# Shaping an antibody Fv against a WYL domain-containing protein

The target is a WYL domain-containing protein from Actinomycetes, and the sequence shown may be just one domain of it.

Target: MTEVSARTWRFRRREAPDAAAHVQEGVASRVYPHQARFLVHAPAGTVRTQISGSAAVVRPRDDERCEVLSGAGNLDAVLMYVLLLGHDFEVLDPPELGRRCRALATRLRSAAARKH

The binder is an antibody Fv, with VH and VL each numbered sequentially.

Starting design: VH: EVKLDETGGGLVQPGRPMKLSCVASGFTLEDYVMNWVRQSPEKGLEWVAQIQYEDEGGETYYSDSVKGRFTISRDDSKSSVYLQMNNLRAEDMGIYYCTSEAGEHKYWGQGTLVTVSA VL: DVVMTQTPLSLPVSLGDQASISCRSSQSLVDSNGNNNLHWYLQKPGQSPKLLIYKASWRASGVPDRFSGSGSGTDFTLKISRVEAEDLGVYFCSQDLQKSLTFGGGTKLEIK

Folding the sequences together gives this model.
């Protein structure tokens, strides 16, 4: 059992309310090879309750909308994550996500079509 | 490094054609809507033409001042946008910029000068 | 076409002053998503325009926080809280609500 190591970690983390938040933001936005930014049509407070602390950075834009910045090894995974939040949104970056959104819309439309 | 590089400008007599080219580097052209914008001392910045994404049909739009004389086109496999300018007039003189737009990204090239003079 | 009107046409300032530039559109620039489709550019001498602010209030990457944009609908303002020598040039507002993009006539920021 390594309780001495846990105490050492706790001592360093005493400075850490801001430092832990800073590290989480760094991990969420900078470690992954693909970064994406979205304008989400919901207040930052609402979106923050839906997101685990290291999954994305949430910045308010106004009372009704916020920016969500997230990274992943796969842009489709980031897109699915934002879709599952359940709010309307716009892709700010990267431009490739815009094309992926347009392609997905076509596929979903086709999947729902009634043809005989 | 993101870059748009316009070429093909120069001196041309009224009524003659000229073709401008714009080569993109540092980004994937197919992800962007593309425009030509020109700048002159008399009119300032003036939009000329737009071409939409190929996956949206590649539709083109023109300002009234150039409609019927100019044609915008794109070749995403060559990362290039073109402006064919026919029947050039004195009022077409200016610096022509190629611009790209996608989401928050709005890039401008350095421009190519078109001079229309007898 | 949407007419974009900038004031003032020329704005002489001393270094360190606050500067304020106005842009007014002939119709609302708000789209169905609630965004203001108003953008600000700086054109330094001998250069092409560079994006400063998009959608009225969002700073483009690398733009210092002394630049801020505000406004909604038809009335927009660009502010520089502390003018530096590198801020010299002509500022343009633009709209892209319509495919026929339009631009303001420009505001020349000059020292003194």
């Amino acid at each position: 059992m390594t309780e001495v190591s846990a105490r050492t970690w706790r001592f360093r983390r005493r400075e850490a309310p801001d430092a832990a938040a800073h590290v989480q933001e760094g991990v969420a936005s900078r470690v992954y090879p693909h970064q994406a930014r979205f304008l989400v049509h919901a207040p930052a407070g609402t979106v923050r309750t839906q997101i685990s602390g290291s999954a994305a950075v949430v910045r308010p834009r106004d009372d009704e909308r916020c920016e969500v910045l997230s990274g992943a090894g796969n842009l489709d995974a980031v897109l699915m994550y934002v879709l599952l939040l359940g709010h309307d949104f716009e892709v700010l970056d990267p431009p490739e996500l815009g094309r992926r959104c347009r392609a997905l819309a076509t596929r979903l439309r086709s999947a729902a079509a009634r043809k005989h | 490094e993101v870059k748009l590089d316009e070429t093909g400008g120069g001196l041309v007599q009224p009524g003659r054609p000229m073709k401008l080219s714009c080569v993109a580097s540092g980004f994937t052209l197919e992800d962007y809507v593309m425009n030509w914008v020109r700048q002159s001392p008399e009119k300032g910045l003036e939009w000329v033409a737009q071409i939409q994404y190929e996956d949206e049909g590649g539709e083109t739009y023109y300002s009234d001042s150039v409609k019927g004389r100019f044609t915008i086109s794109r070749d995403d496999s060559k990362s290039s946008v073109y402006l064919q300018m026919n029947n050039l007039r004195a009022e077409d003189m200016g610096i022509y910029y190629c611009t790209s737009e996608a989401g928050e990204h709005k890039y401008w090239g350095q421009g190519t000068l078109v001079t229309v003079s007898a | 076409d949407v007419v974009m009107t900038q004031t003032p046409l020329s704005l002489p300032v001393s270094l360190g002053d606050q500067a304020s530039i106005s842009c007014r559109s002939s119709q609302s620039l708000v789209d169905s998503n609630g965004n203001n489709n108003l953008h600000w550019y700086l054109q330094k001498p001998g250069q092409s325009p560079k994006l400063l602010i998009y959608k009225a209030s969002w700073r483009a990457s690398g733009v210092p926080d002394r630049f801020s944009g505000s406004g909604s609908g038809t009335d927009f303002t660009l502010k520089i809280s502390r003018v530096e020598a590198e801020d010299l040039g002509v500022y343009f507002c633009s709209q892209d609500l319509q495919k026929s993009l339009t631009f303001g006539g420009g505001t020349k920021l000059e020292i003194k």

The site on the target spans a strand surface (R37, L39, R61, R65, E67 and E90 through D93), the loop residue H41, and a helix bearing P95, E96, R99 and R102. All structures and binding effects here are computed, and none has been tested by experiment.

## CDR-H3 and CDR-L1 at the strands

What happens when VH E104L puts leucine in CDR-H3? The mutation is predicted to be neutral, and the starting design stays. The glutamate forms a salt bridge with target R37 and packs on L92 and D93, but it also sits near D93's negative charge. Leucine, in a shifted pose, rests against R37 and L92 and keeps the backbone hydrogen bond to L92. Losing an attraction and a repulsion together may roughly balance out.

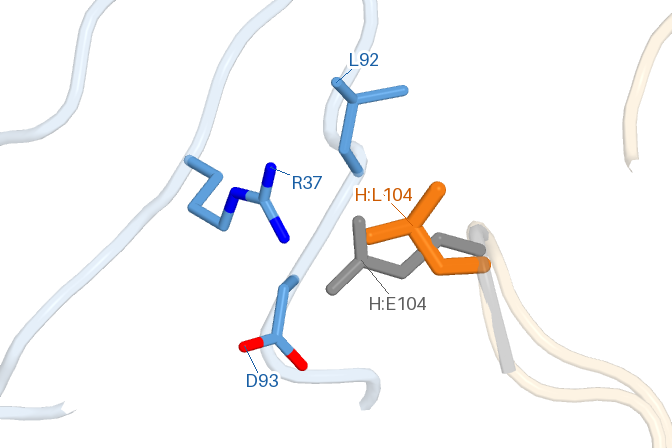
VH E104L beside target R37, L92 and D93, with the old side chain gray, the new one orange and target residues blue. Throughout, dashed lines are the polar contacts of just the one model drawn; the text counts only contacts that most of the models share.

How does VL G34N, in CDR-L1, compare? Predicted affinity is essentially unchanged, so the glycine stays. Both residues only graze target R65, and the added amide finds no partner.

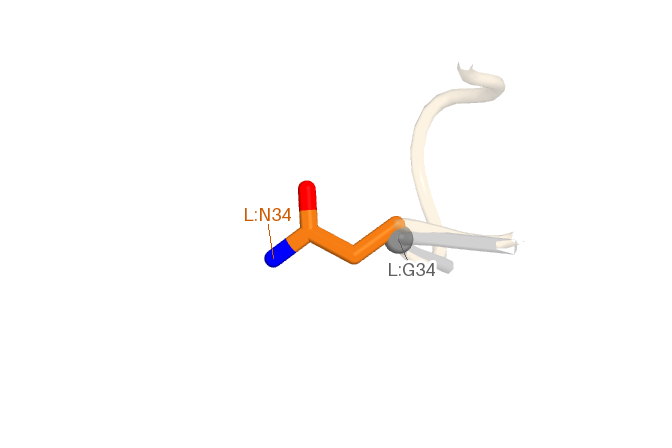
VL G34N with the old binder overlaid on the new pose and no target residue near enough to draw.

What follows from VH G103V, in CDR-H3? This variant is expected to be a stronger binder and becomes the best design so far. Glycine only brushes target V91 and L92, whereas valine packs against L92. The backbone hydrogen bond from VH E104 to L92 disappears, so the new hydrophobic contact seems to be worth more than that bond.

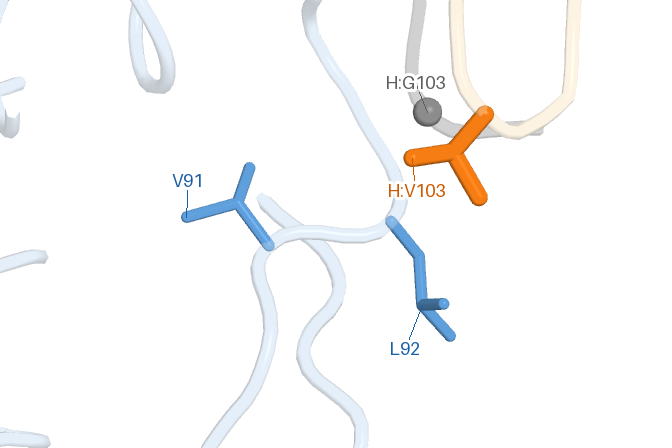
VH G103V with target V91 and L92.

With that valine in place, what does VL N33E do in CDR-L1? Predicted affinity decreases, and the mutation is dropped. Asparagine lies against target H41 and E90. Glutamate loses H41 and brings its negative charge close to E90, while VL W58 loses contact with target L92. Repulsion between the acids is a likely cause.

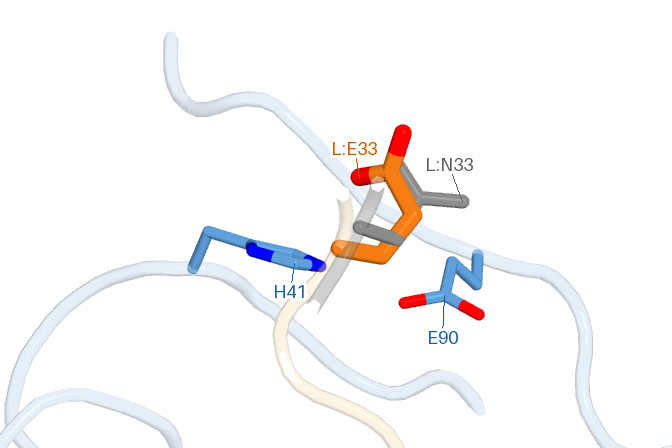
VL N33E with target H41 and E90.

How does VH E104A fare in CDR-H3? It comes out ahead in the prediction and joins V103 in the best design so far. Alanine gives up the salt bridge to target R37 and hardly reaches R37 or L92. However, the like charge near D93 is gone, and framework residue VL Y54 now hydrogen-bonds to R37. Since leucine also removes the charge without a gain, alanine's small size may matter, perhaps by making room for Y54. The comparison is imperfect, because the leucine round lacks V103.

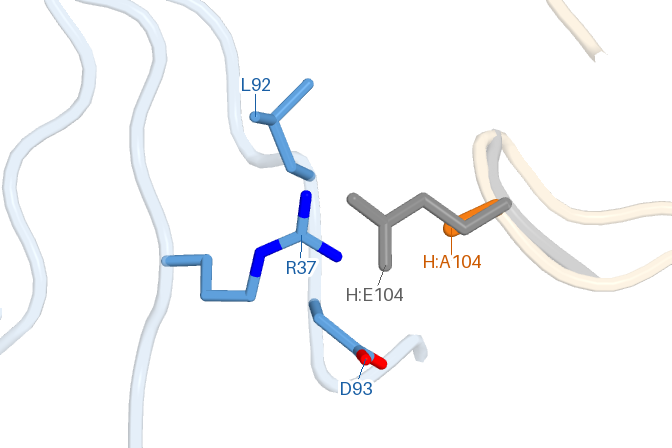
VH E104A with target R37, L92 and D93.

## CDR-H1 and CDR-H2 at the helix

What is the effect of VH Y32K, in CDR-H1? The variant falls far behind in the prediction and is discarded. Tyrosine packs on target P95, and an aromatic face is a natural partner for a proline ring. With flexible, charged lysine, the complex has no reliable modeled pose. Loss of that packing is a plausible cause, though the new contacts are unknown.

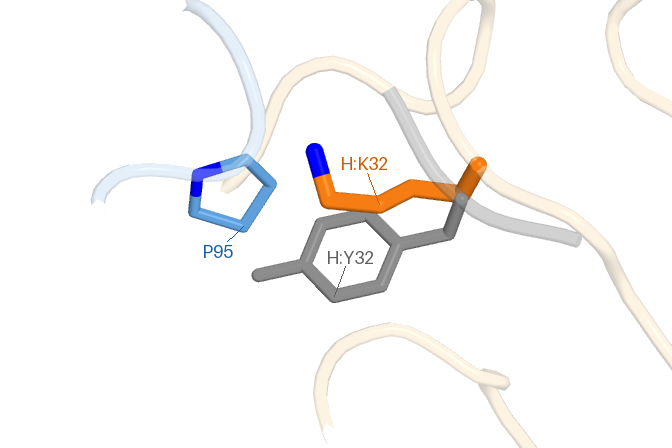
VH Y32K overlaid on the earlier design's pose, with target P95.

What about shortening a CDR-H2 side chain with VH Q52N? The prediction stays about level, and glutamine is retained. Neither amide makes lasting contact with the target, so the interface has little to gain or lose.

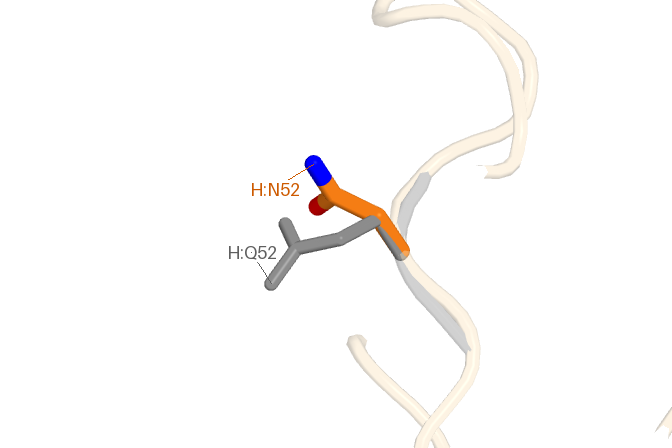
VH Q52N, with no target residue close enough to show.

And lengthening one in the same loop, with VH D55E? This too is predicted to be neutral and is not carried forward. Either acid forms a salt bridge with target R102. As the pose shifts, the glutamate also reaches R99, and VH E56 gains a salt bridge to R102. These additions bring no net benefit, possibly because exposed charges are already well served by water.

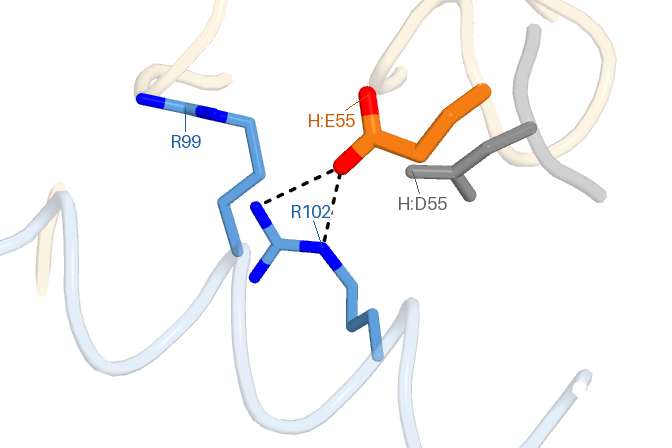
VH D55E with target R99 and R102.

What does VH Y53E do in CDR-H2? It is expected to reduce affinity sharply, so tyrosine stays. The ring's packing against target R102 gives way to a salt bridge. VH E56 also pairs with R102, and VH D55 gains contact with R99. The charges look complementary, but the broad contact with the arginine may be worth more, and another acid may crowd an already negative loop.

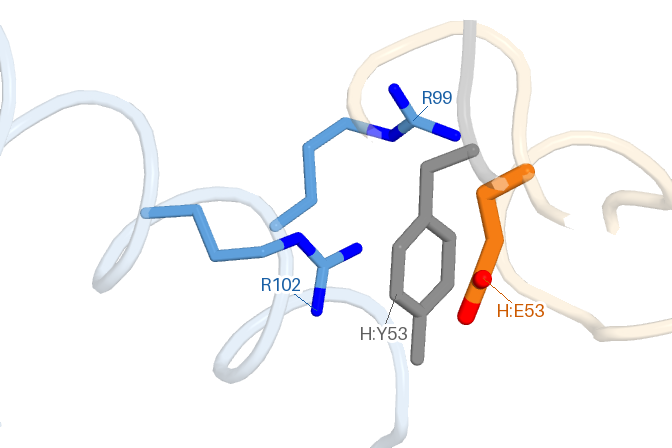
VH Y53E with target R99 and R102.

## CDR-L2 and the helix-facing loops

How does VL W58L, in CDR-L2, turn out? The variant is expected to be a weaker binder and is set aside. In the best design so far, tryptophan spans target L39, R61 and L92, while leucine reaches only R61. Hydrophobicity alone appears insufficient, and the indole's breadth is probably what lets it cover both target leucines.

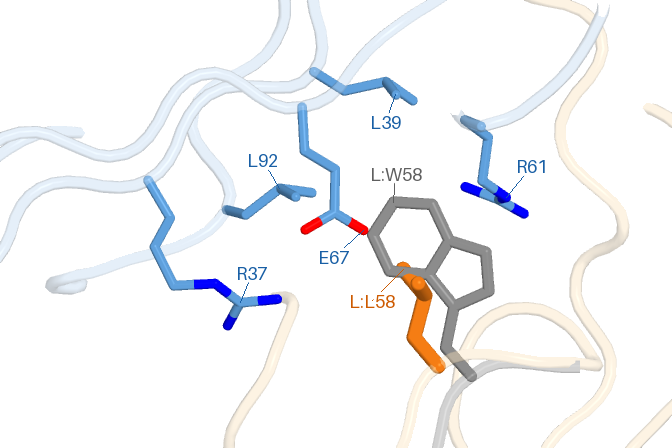
VL W58L among target R37, L39, R61, E67 and L92.

What if VH D55S removes an acid from CDR-H2? Predicted affinity holds roughly steady, and aspartate is kept. The salt bridge to target R102 vanishes, the pose shifts, and serine makes only glancing contact with that arginine. Aspartate, glutamate and serine all perform similarly, suggesting that this salt bridge contributes little.

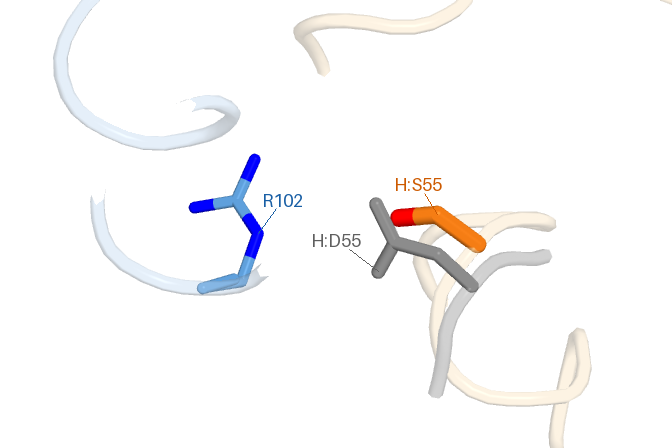
VH D55S near target R102, with the old binder overlaid on the new pose.

How does a positive charge fare in CDR-H2, through VH Y53R? The mutation is predicted to be neutral, leaving the best design so far unchanged. Like tyrosine, arginine packs against target R102, despite their matching charges. Flat guanidinium groups can stack, which may let it stand in for the ring. Taken with the glutamate result, this suggests that packing matters more at position 53 than charge pairing.

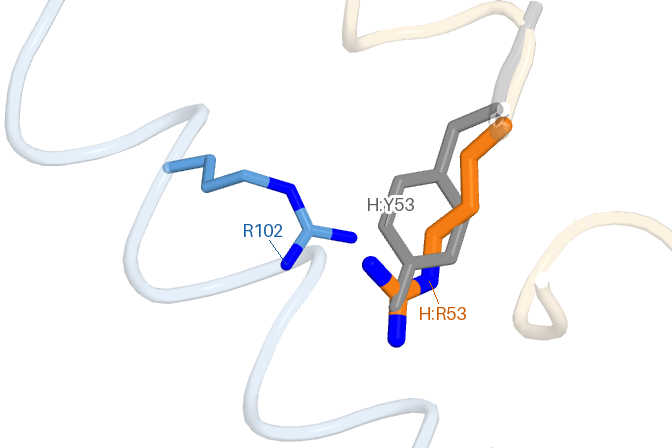
VH Y53R near target R102, with the old binder overlaid on the new pose.

What comes of VH Y32I, in CDR-H1? It is predicted to be strongly deleterious and is rejected. Tyrosine's contact with target P95 gives way to a complex that cannot be placed with confidence, as with lysine. Since a hydrophobic replacement does no better than a charged one, the ring's shape probably matters, whether for meeting P95 or for supporting its own loop.

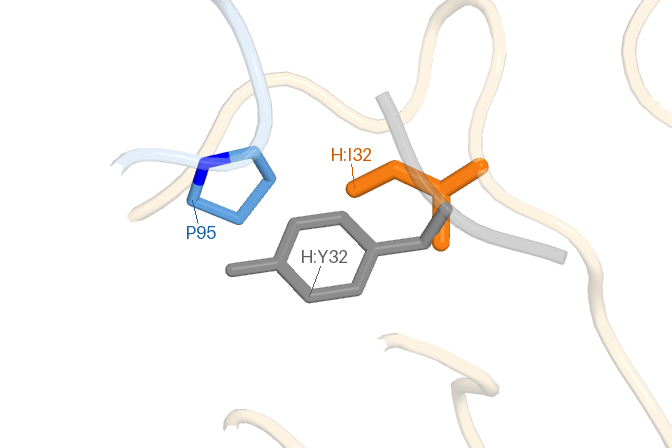
VH Y32I overlaid on the earlier design's pose, with target P95.

## Loops around the strand surface

What does VL S57D change in CDR-L2? Predicted affinity increases, and the mutation is carried forward with VH V103 and A104. Serine has no consistent target contact, but aspartate forms a salt bridge with target R61, the arginine against which VL W58 rests. Unlike VH Y53E, this acid sacrifices no packing, which may explain the benefit.

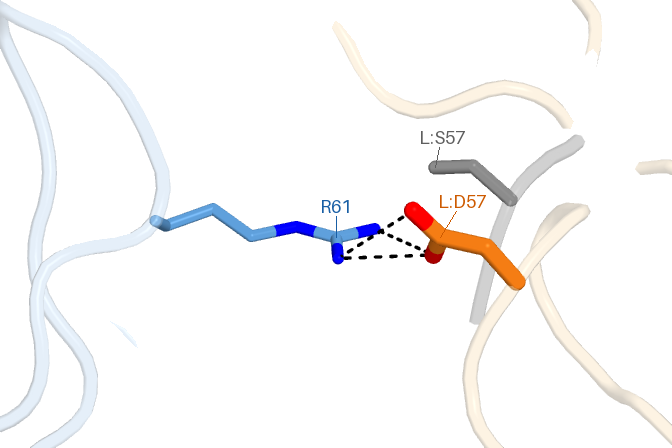
VL S57D with target R61.

How does VL S32K fare in CDR-L1? It comes out neither ahead nor behind in the prediction, so serine remains. Neither residue engages the target steadily, and the new charge presumably faces solvent.

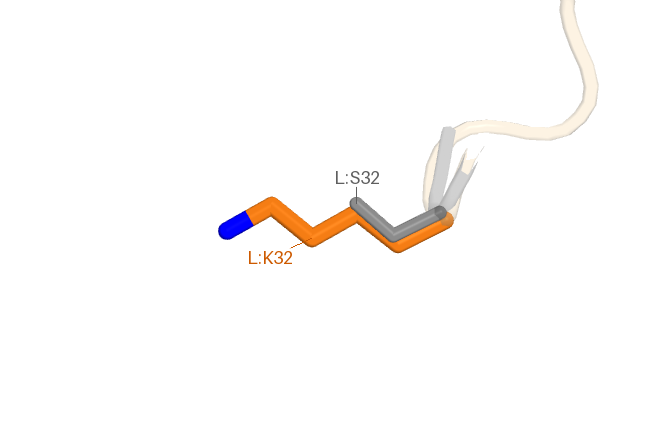
VL S32K, with no target residue within drawing range.

What happens when VH V103A trims a CDR-H3 side chain? The variant is expected to be a much weaker binder, and valine is retained. Alanine still packs on target L92, but VL N33 loses a hydrogen bond to target E90. Valine outperforms both glycine and alanine, so its branched bulk may fill the space better and steady neighboring contacts. The contacts alone do not fully explain so large a drop.

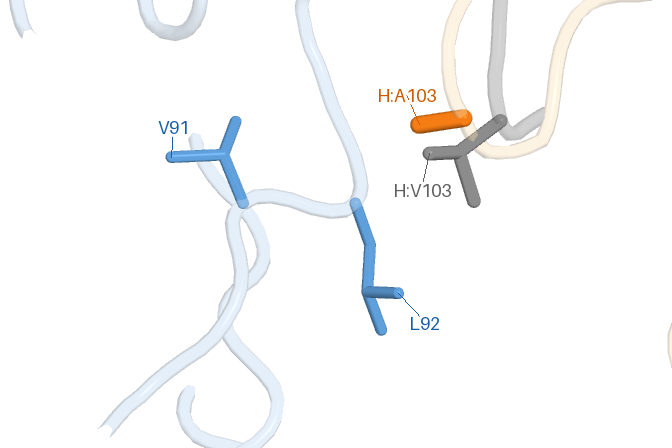
VH V103A with target V91 and L92.

## The interface as a whole

The best design overall carries VH G103V, VH E104A and VL S57D. It comes out far ahead of the starting design in the prediction, with a confidently modeled interface.

Final design: VH: EVKLDETGGGLVQPGRPMKLSCVASGFTLEDYVMNWVRQSPEKGLEWVAQIQYEDEGGETYYSDSVKGRFTISRDDSKSSVYLQMNNLRAEDMGIYYCTSEAVAHKYWGQGTLVTVSA VL: DVVMTQTPLSLPVSLGDQASISCRSSQSLVDSNGNNNLHWYLQKPGQSPKLLIYKADWRASGVPDRFSGSGSGTDFTLKISRVEAEDLGVYFCSQDLQKSLTFGGGTKLEIK

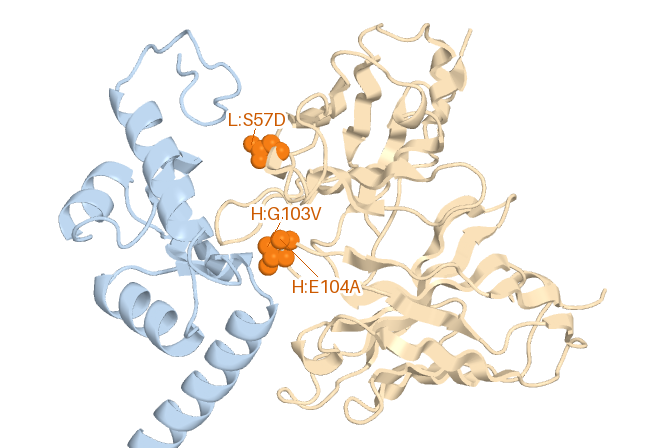
The whole final complex, with the target pale blue, the binder pale orange and side chains that differ from the start as orange spheres.

On the target's helix, the predictions favor tyrosine at VH 32 against P95 and a side chain that can lie along R102 at VH 53, either tyrosine or arginine. VH 55 is permissive. VH E30 and D31 pair with target R99, and VH H105 hydrogen-bonds to target D93, though these positions are not varied.

On the strands, the predictions favor valine at VH 103 and tryptophan at VL 58 to cover target L92, plus aspartate at VL 57 for R61. They prefer a small, uncharged residue at VH 104, with VL Y54 meeting R37, and a neutral amide at VL 33 beside E90. They argue against placing an acid next to target E90, replacing the VH 32 ring with lysine or isoleucine, shrinking the side chains over L92, or trading the packing on R102 for a salt bridge.